# A nanobody against a bacterial Crp/Fnr family regulator

An aspartate sits in a loop of our target, a bacterial Crp/Fnr family transcriptional regulator, with several side chains of the starting nanobody gathered around its negative charge. Every structure here is computed, and each outcome is inferred from how favorable the modelled interface looks, with nothing measured.

Target sequence: MNISLLARDRAFAPITNFTRRSYLPLRRDALWLIKTGVVRTLTVLEDGTAVTLGLWGEGDIVGRVLSQANPYQIECLTPVEATLIPEQNWSEVTQAMLLHMQRSEEFIEILHYKQAESSLLRLFGWLAKRFGQEVEQGKRIDLRLTHQDIADIIGLTRVTVTRLLNEFKRLGVIQRQERQFVVMQDRDPYWHYEI

Starting nanobody: EVQLVESGGGLVQPGGSLRLSCAASGRTIIIKTMGWFRQAPGQEREFVALIRILSDSTDYSDSAKGRFTISRDNAKNTVYLQMNSLKPEDTGVYFCAAKPWKSKRFTYWGQGTQVTVSS

A model of the two together, with the target as the first chain:
Amino acid sequence: MNISLLARDRAFAPITNFTRRSYLPLRRDALWLIKTGVVRTLTVLEDGTAVTLGLWGEGDIVGRVLSQANPYQIECLTPVEATLIPEQNWSEVTQAMLLHMQRSEEFIEILHYKQAESSLLRLFGWLAKRFGQEVEQGKRIDLRLTHQDIADIIGLTRVTVTRLLNEFKRLGVIQRQERQFVVMQDRDPYWHYEI
Amino acid sequence: EVQLVESGGGLVQPGGSLRLSCAASGRTIIIKTMGWFRQAPGQEREFVALIRILSDSTDYSDSAKGRFTISRDNAKNTVYLQMNSLKPEDTGVYFCAAKPWKSKRFTYWGQGTQVTVSS
């Protein structure tokens, strides 16, 4: 039996549309399956600081029952199409649950680089892999992240993020294209080398 | 700036194996690609293998494919070349090289490490 089922290929409930920066309703009896778009999960610390718990795209599940964080919010970073997976159908998305745990660990690893430059570089690599689309010079991240959004993701101040992003632009690591970041890739032929 | 230091060269019999290491130090954030080149006496320096830092994707020369593997250790800024099934034709000085983000060329070079494969 050849079952490589991606959760996004199932039609469990009607698709619900959400606008950018709106929130998915929290349910204790269902999970959200993301069909298109990107959400972040977040909590808010006692001092009002927003903390990103994860970033989730096509085929990922999210939901209140996956977290003990309080408060817990699911915010759309793009327009989102999502469907509910009722509790009786959770056995059908076991692979998406495993992937959710794996992606959580990937995210945690990025946050534990001791140098802010390294953490930011790894974040861009991870975003490009997860949410990037190929363009001539590299991968364009199909998200419009503000400097504050990035700060909330990696636990830095907005001022520090702005400084590091300017340095990354100057070094040629990234470019800005129509409010999206392009992560540059080495596309030059390997026979081009300096001796 | 960036400094590259190779190690792991030596004398080995045909069919044997060696693992080369290249430690990168200094401002390593500027590096987008690292690679290995080799030069036999009287020959031009030739490409062996490369690895792209952000994606970990690799490329190999025809002579290296299937026998050599390039890899890296994220924690130590170190790149490795595992060389298996070595042949006398693999004899030469092996250089580690790095390509910065703004360059189309490898512009940082180590001093090289000698690999000798002799029967």

Numbering runs sequentially along each chain, without an antibody scheme. Every residue we discuss below position 110 is the binder's, and every one above it is the target's, including that aspartate, Asp186. Each mutant is built on the best design so far and compared with it.

## Around the aspartate loop

What do tyrosine in place of Thr33 and histidine in place of Ser103 do to predicted binding? They weaken it greatly. Thr33, in CDR1, hydrogen-bonds to Asp186; the bulkier tyrosine bonds to the loop's backbone instead, while His103 finds no steady partner. The binder shifts and Lys99 loses its salt bridge to Asp186, perhaps through crowding.

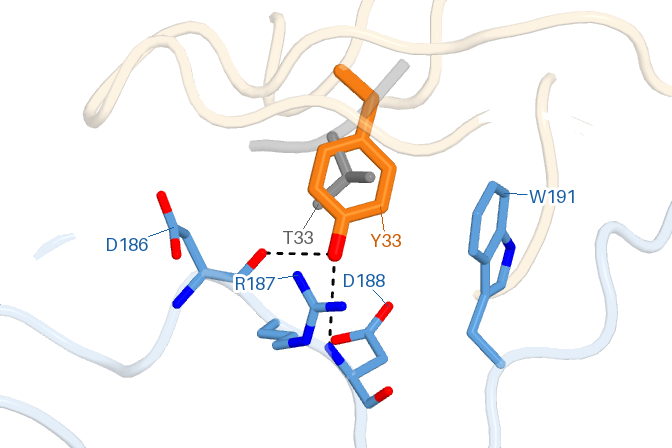
Tyrosine in place of Thr33 near Asp186 and Asp188, with the old side chain gray, the new one orange and target residues blue. These views use one predicted model apiece and draw its polar contacts as dashes; the text follows the consensus of the predictions, so the two can differ.

Judge proline in place of Arg27, arginine in place of Leu50 and leucine in place of Ile53: does predicted binding drop? No, it holds steady. Position 27 gives up salt bridges to Glu117 and Glu167, but Arg50 forms one with Asp186 while still resting on Tyr190. Leu53 makes no lasting contact. Gain and loss may cancel.

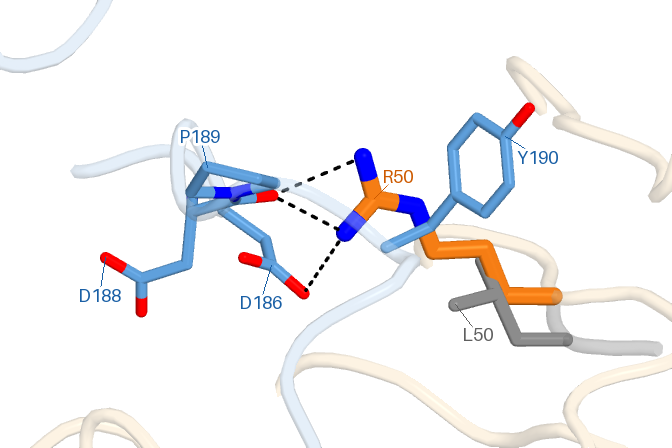
Arginine in place of Leu50, with Asp186, Asp188 and Tyr190.

With phenylalanine in place of Ile30 and leucines in place of Lys32 and Arg52, should the binder attach better? No, far less well, and no reliable pose emerges. Ile30 originally touches Leu171, and the two basic residues lie against Asp186. Stripping both charges from beside an acid could be costly, but we have no trustworthy new contacts to check.

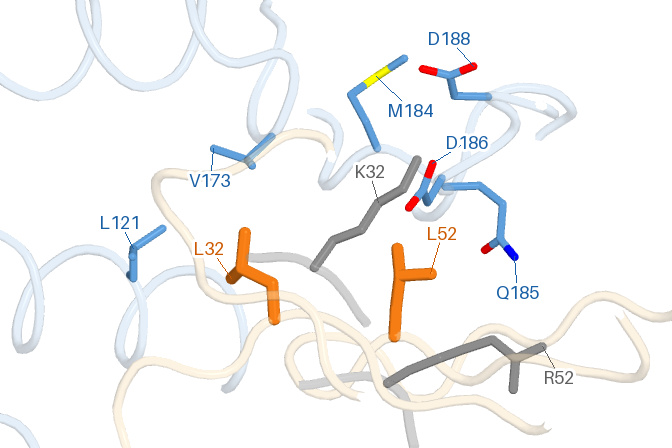
Leucines in place of Arg52 and Lys32, with Gln185, Asp186 and Asp188.

Might tyrosine in place of Ile29, with asparagine in place of Thr33, bind more poorly? Yes, poorer binding is expected. Asn33 keeps the hydrogen bond to Asp186, although Arg52 and Lys99 no longer press against that residue. Tyr29 trades Leu121 for Leu171, so a large ring may fit awkwardly between these helical residues.

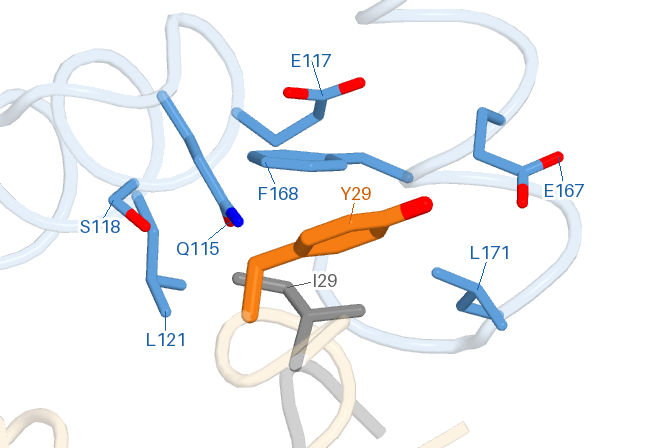
Tyrosine in place of Ile29, among Glu117, Leu121 and Leu171.

What happens with asparagine in place of Arg27 and valines in place of Thr33 and Phe106? Predicted binding weakens. Val106 gains contact with Tyr193 and a backbone bond to Glu194. However, Asn27 loses the arginine's salt bridges, and Val33 lacks a hydroxyl to offer Asp186. Those polar losses may outweigh the gain.

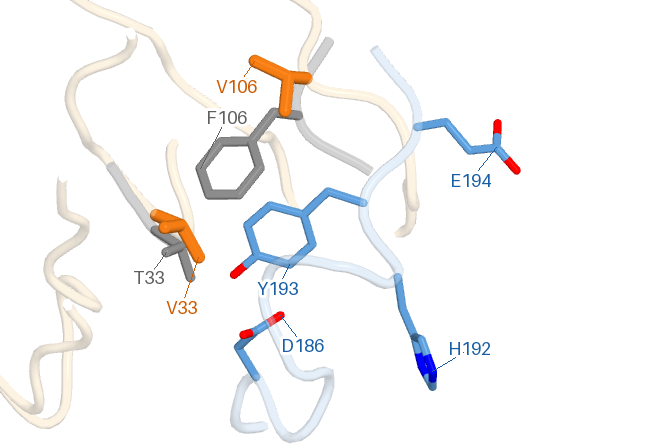
Valines in place of Phe106 and Thr33, with Asp186, Tyr193 and Glu194.

Judge tyrosine in place of Arg52 and histidine in place of Phe106: does modelled binding fall? Yes, steeply. Tyr52 lies against Asp186 and Arg187, and His106 loses the phenylalanine's faint contact with the target's tail. The binder moves, breaking Thr33's bond to Asp186, which again suggests crowding at this loop.

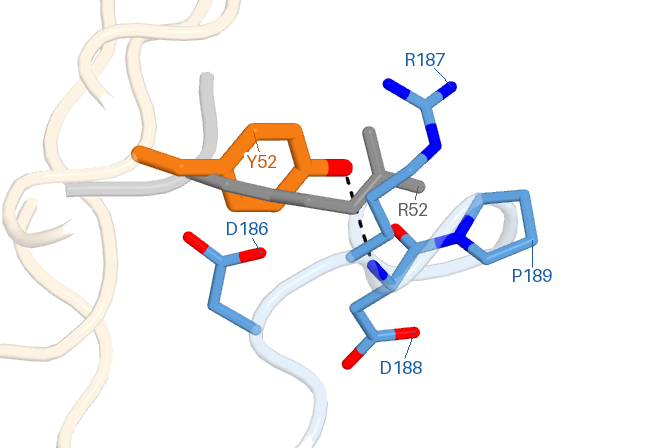
Tyrosine in place of Arg52, beside Asp186, Arg187 and Asp188.

## The helical face and the tail

Would you expect better attachment with alanine in place of Ile29, tyrosine in place of Lys32 and serine in place of Lys102? The prediction is much worse, with no dependable pose. The original residues touch Leu121, Asp186 and Leu171 respectively, so this mutant disturbs widely separated footholds, and we cannot single one out.

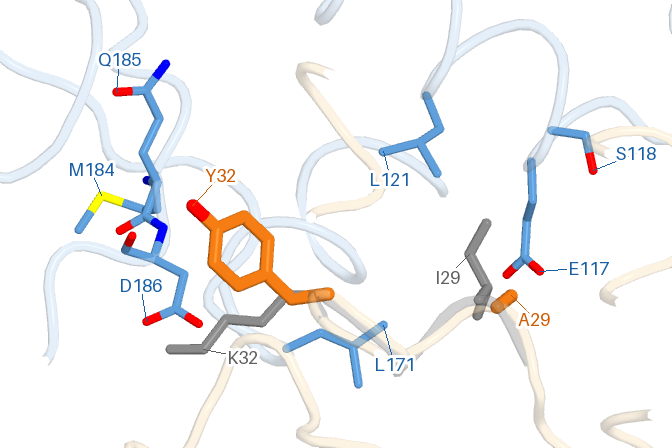
Alanine in place of Ile29 and tyrosine in place of Lys32, laid onto the earlier pose near Leu121 and Asp186.

Might glutamine in place of Ile53, with isoleucine in place of Arg105, bind more poorly? No; it should bind better. Position 53 in CDR2 goes from grazing Arg122 to making a backbone hydrogen bond with it. In CDR3, Arg105 rests only on Glu194, whereas Ile105 also meets His192 and Tyr193, whose rings plausibly suit a hydrocarbon neighbor. Both swaps are carried forward.

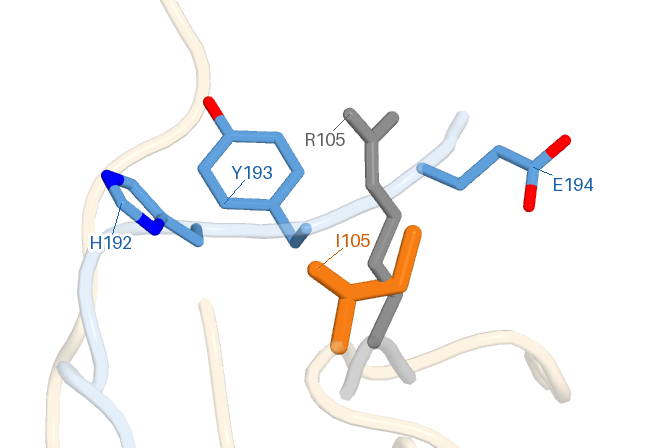
Isoleucine in place of Arg105, with His192, Tyr193 and Glu194.

What do histidine in place of Arg27, leucine in place of Ile29 and lysine in place of Arg52 do? They weaken predicted binding. Lys52 preserves the contacts with Asp186, but His27 drops the salt bridge to Glu167. Leu29 leaves Leu121 for Phe168 and Leu171, hinting that shape matters here even between isomers.

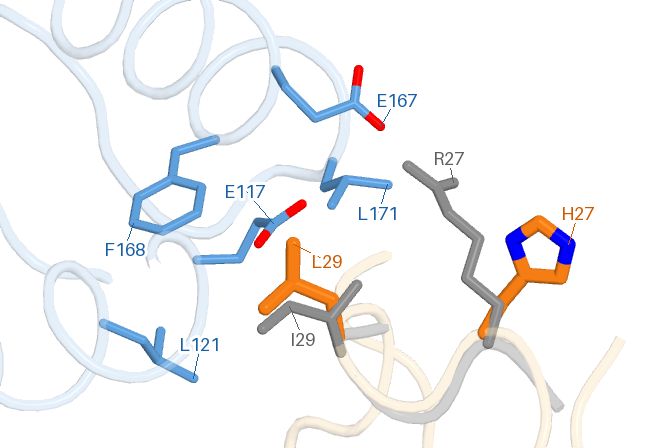
Leucine in place of Ile29 and histidine in place of Arg27, with Glu117, Leu121, Glu167 and Leu171.

Judge valine in place of Ile29, leucine in place of Ile30 and arginine in place of Lys99: does predicted binding drop? No, it climbs. Val29, branched near the backbone like isoleucine, stays on Glu117 and Leu121. Leu30 settles against Leu171, which Ile30 has only been brushing. Arg99 keeps the salt bridge to Asp186 and adds Tyr193, as a flat guanidinium group is well shaped to do. Although Thr33's hydrogen bond lapses, this becomes the best design so far.

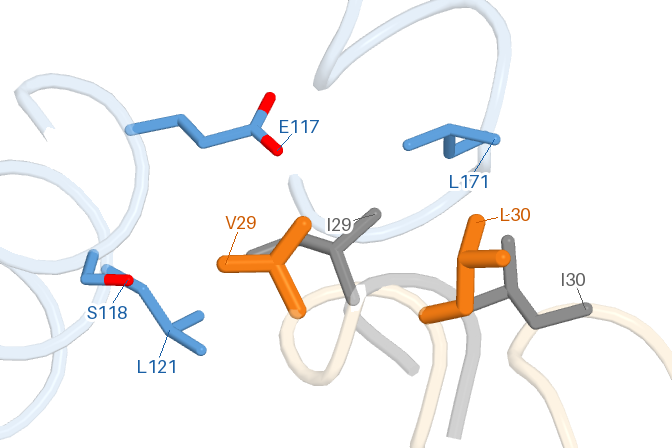
Valine in place of Ile29 and leucine in place of Ile30, with Glu117, Leu121 and Leu171.

Should prolines in place of Arg27 and Leu54, with alanine in place of Ile105, improve attachment? No, it is predicted to worsen. Ala105 still touches Glu194, and Pro54 keeps Leu121 and Gly125 while adding Val183. The likelier costs are position 54's backbone bond to Lys129 and Arg27's salt bridges, all of which disappear.

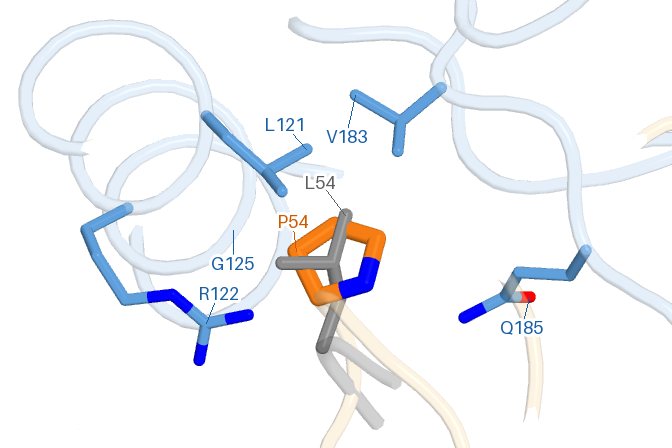
Proline in place of Leu54, with Leu121, Gly125 and Val183.

## CDR2, CDR3 and their surroundings

Might proline in place of Arg52, lysine in place of Ser103 and serine in place of Thr107 bind more poorly? No; binding should be similar. Proline abandons the arginine's bonds to Asp186, Asp188 and Tyr193, but Thr33 regains Asp186 and Lys32 reaches Gln185, perhaps compensating. Positions 103 and 107 have no steady target contact before or after.

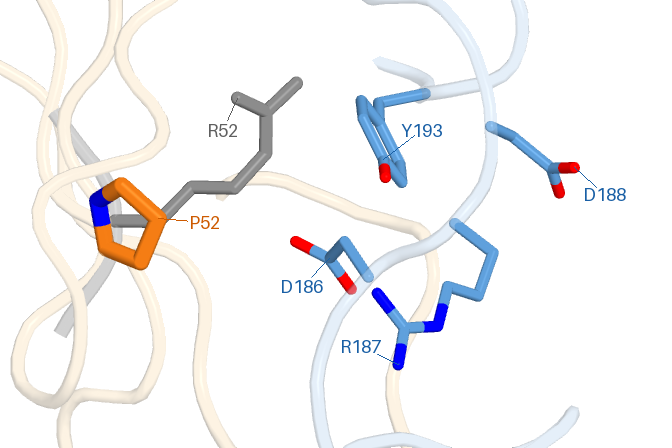
Proline in place of Arg52, with Asp186, Asp188 and Tyr193.

What do isoleucine in place of Gln53 and serine in place of Lys102 do to predicted binding? They weaken it sharply. Ile53 gives up Leu121 and the hydrogen bond to Arg122. Lys102 lies along Leu171 and Gly172 and bonds to the backbone of Arg170; serine, probably too short, only grazes Leu171.

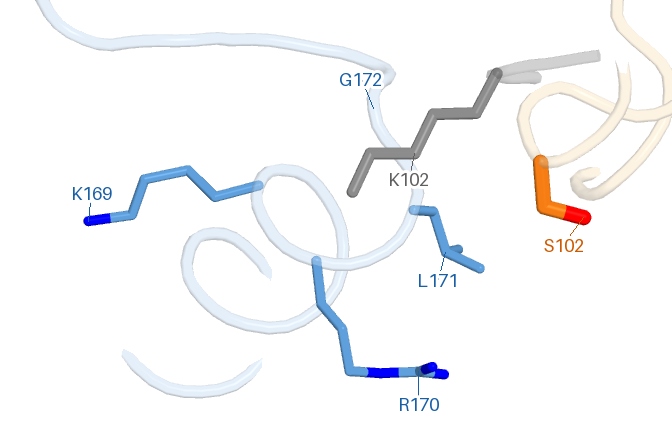
Serine in place of Lys102, with Arg170, Leu171 and Gly172.

Judge isoleucine in place of Met34, lysine in place of Ser103 and serine in place of Thr107: does modelled binding drop? No, it stays level. None of these positions holds onto the target in either form, and Ile105's new contact with Ile195 brings no evident benefit.

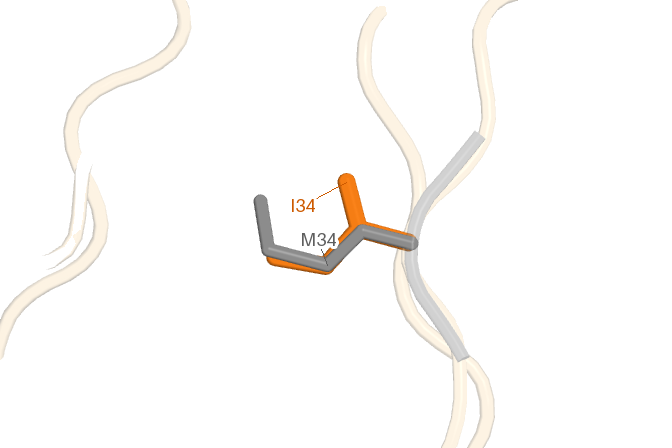
Isoleucine in place of Met34, with no target residue close enough to draw.

Is attachment predicted to improve with serine in place of Lys32, tyrosine in place of Lys102 and glycine in place of Ile105? No, it is about as before. Ser32 loses the salt bridge to Asp186, and Gly105 scarcely reaches Glu194. Tyr102 lies against Leu171 and pairs with its backbone, suggesting that a large side chain can serve here without a charge.

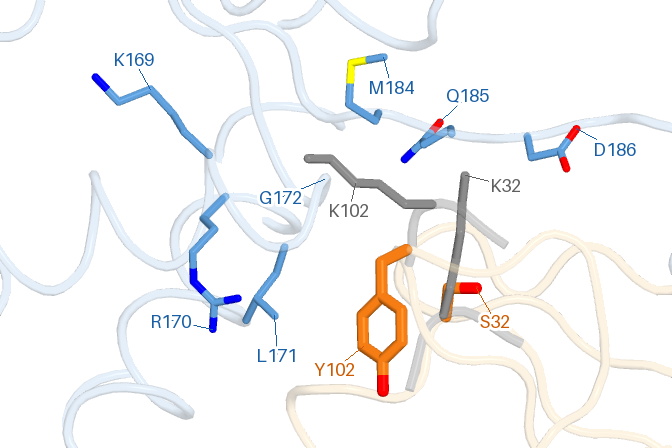
Tyrosine in place of Lys102 and serine in place of Lys32, with Leu171 and Asp186.

Might isoleucine in place of Arg27, with arginine in place of Ile105, bind more poorly? Yes, much poorer binding is expected. Arg105 touches Glu194 just as the isoleucine does. Ile27 trades its salt bridges for a backbone bond to Gln115, and nearby Val29 comes off Glu117 and Leu121, so CDR1 may be losing its seat.

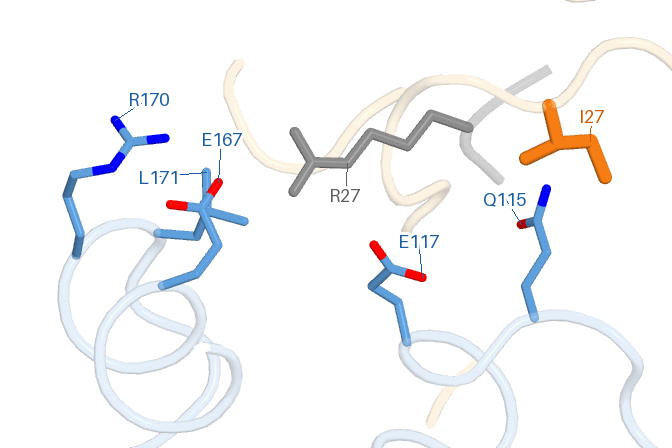
Isoleucine in place of Arg27, with Gln115, Glu117 and Glu167.

What do isoleucine in place of Met34, proline in place of Arg52 and serine in place of Thr107 do together? They strengthen predicted binding, and we keep them all. None of the new residues steadily touches the target. As Arg52's bonds vanish, Thr33 regains Asp186, Lys32 meets Gln185 and Gln53 leans on Arg122. Yet the earlier Pro52 mutant makes the same gains without improving, so the contacts leave this result unexplained.

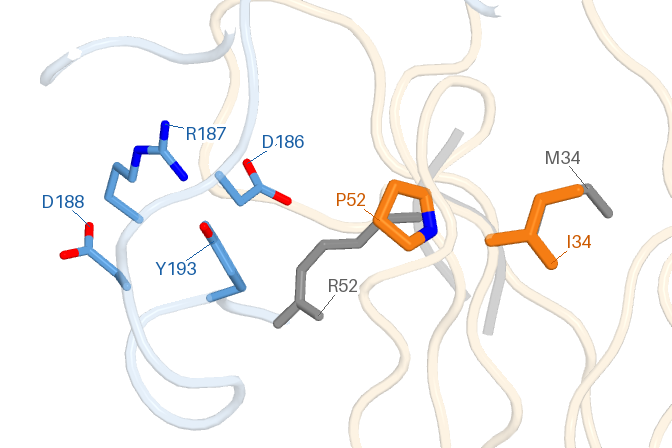
Proline in place of Arg52 and isoleucine in place of Met34, with Asp186, Asp188 and Tyr193.

Judge isoleucine in place of Gln53 and lysine in place of Ser103: does predicted binding drop? Yes, it does. Ile53 manages a backbone bond to Arg122 but loses the glutamine's snug fit against Leu121 and Arg122. Lys103 has no steady partner and is tolerated in earlier mutants, so losing the glutamine is the likelier cause.

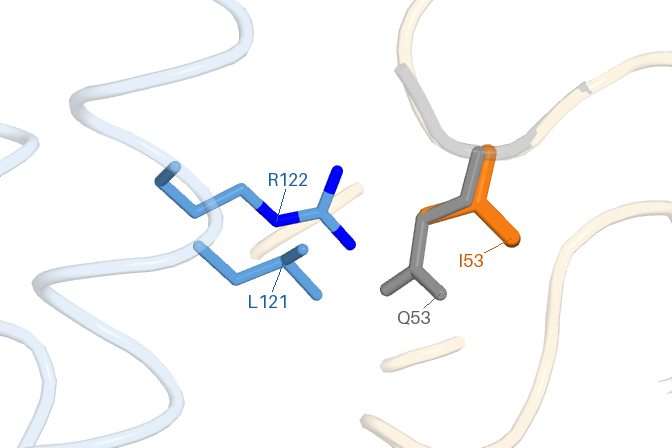
Isoleucine in place of Gln53, beside Leu121 and Arg122.

## What this target wants

The best design overall carries Val29, Leu30, Ile34, Pro52, Gln53, Arg99, Ile105 and Ser107. Its interface is modelled with confidence, and it is predicted to bind far better than the starting nanobody.

Final sequence: EVQLVESGGGLVQPGGSLRLSCAASGRTVLIKTIGWFRQAPGQEREFVALIPQLSDSTDYSDSAKGRFTISRDNAKNTVYLQMNSLKPEDTGVYFCAARPWKSKIFSYWGQGTQVTVSS

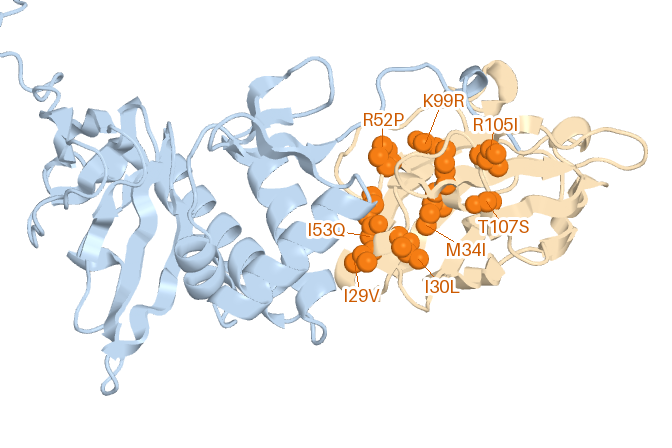
The final complex, with the target pale blue, the binder pale orange and side chains that differ from the start as orange spheres.

Around the target's Asp186, the predictions favor positive charge and a small hydrogen-bond donor, supplied by the binder's Arg99, Lys32 and Thr33. Not every charge is needed, since mutants without Lys32 or Arg52 can hold their ground.

On the helices, they favor a compact, branched residue at 29 against Leu121, leucine at 30 against Leu171, and glutamine at 53 bonding to Arg122. Arg27 pairs with Glu117 and Glu167, and most mutants lacking it fare worse. Position 102 seems to need enough bulk to cover Leu171.

Along the tail, Ile105 rests on Glu194, though a mutant with glycine there holds steady. The unchanged Phe47 on Tyr190 and Trp101 on Val173 and Met184 add aromatic packing, but neither is tested.

The predictions discourage tyrosine at 29, 33 or 52, serine at 102, and a return to Ile53 or Arg105. Because every mutant combines swaps, each of these preferences remains an inference.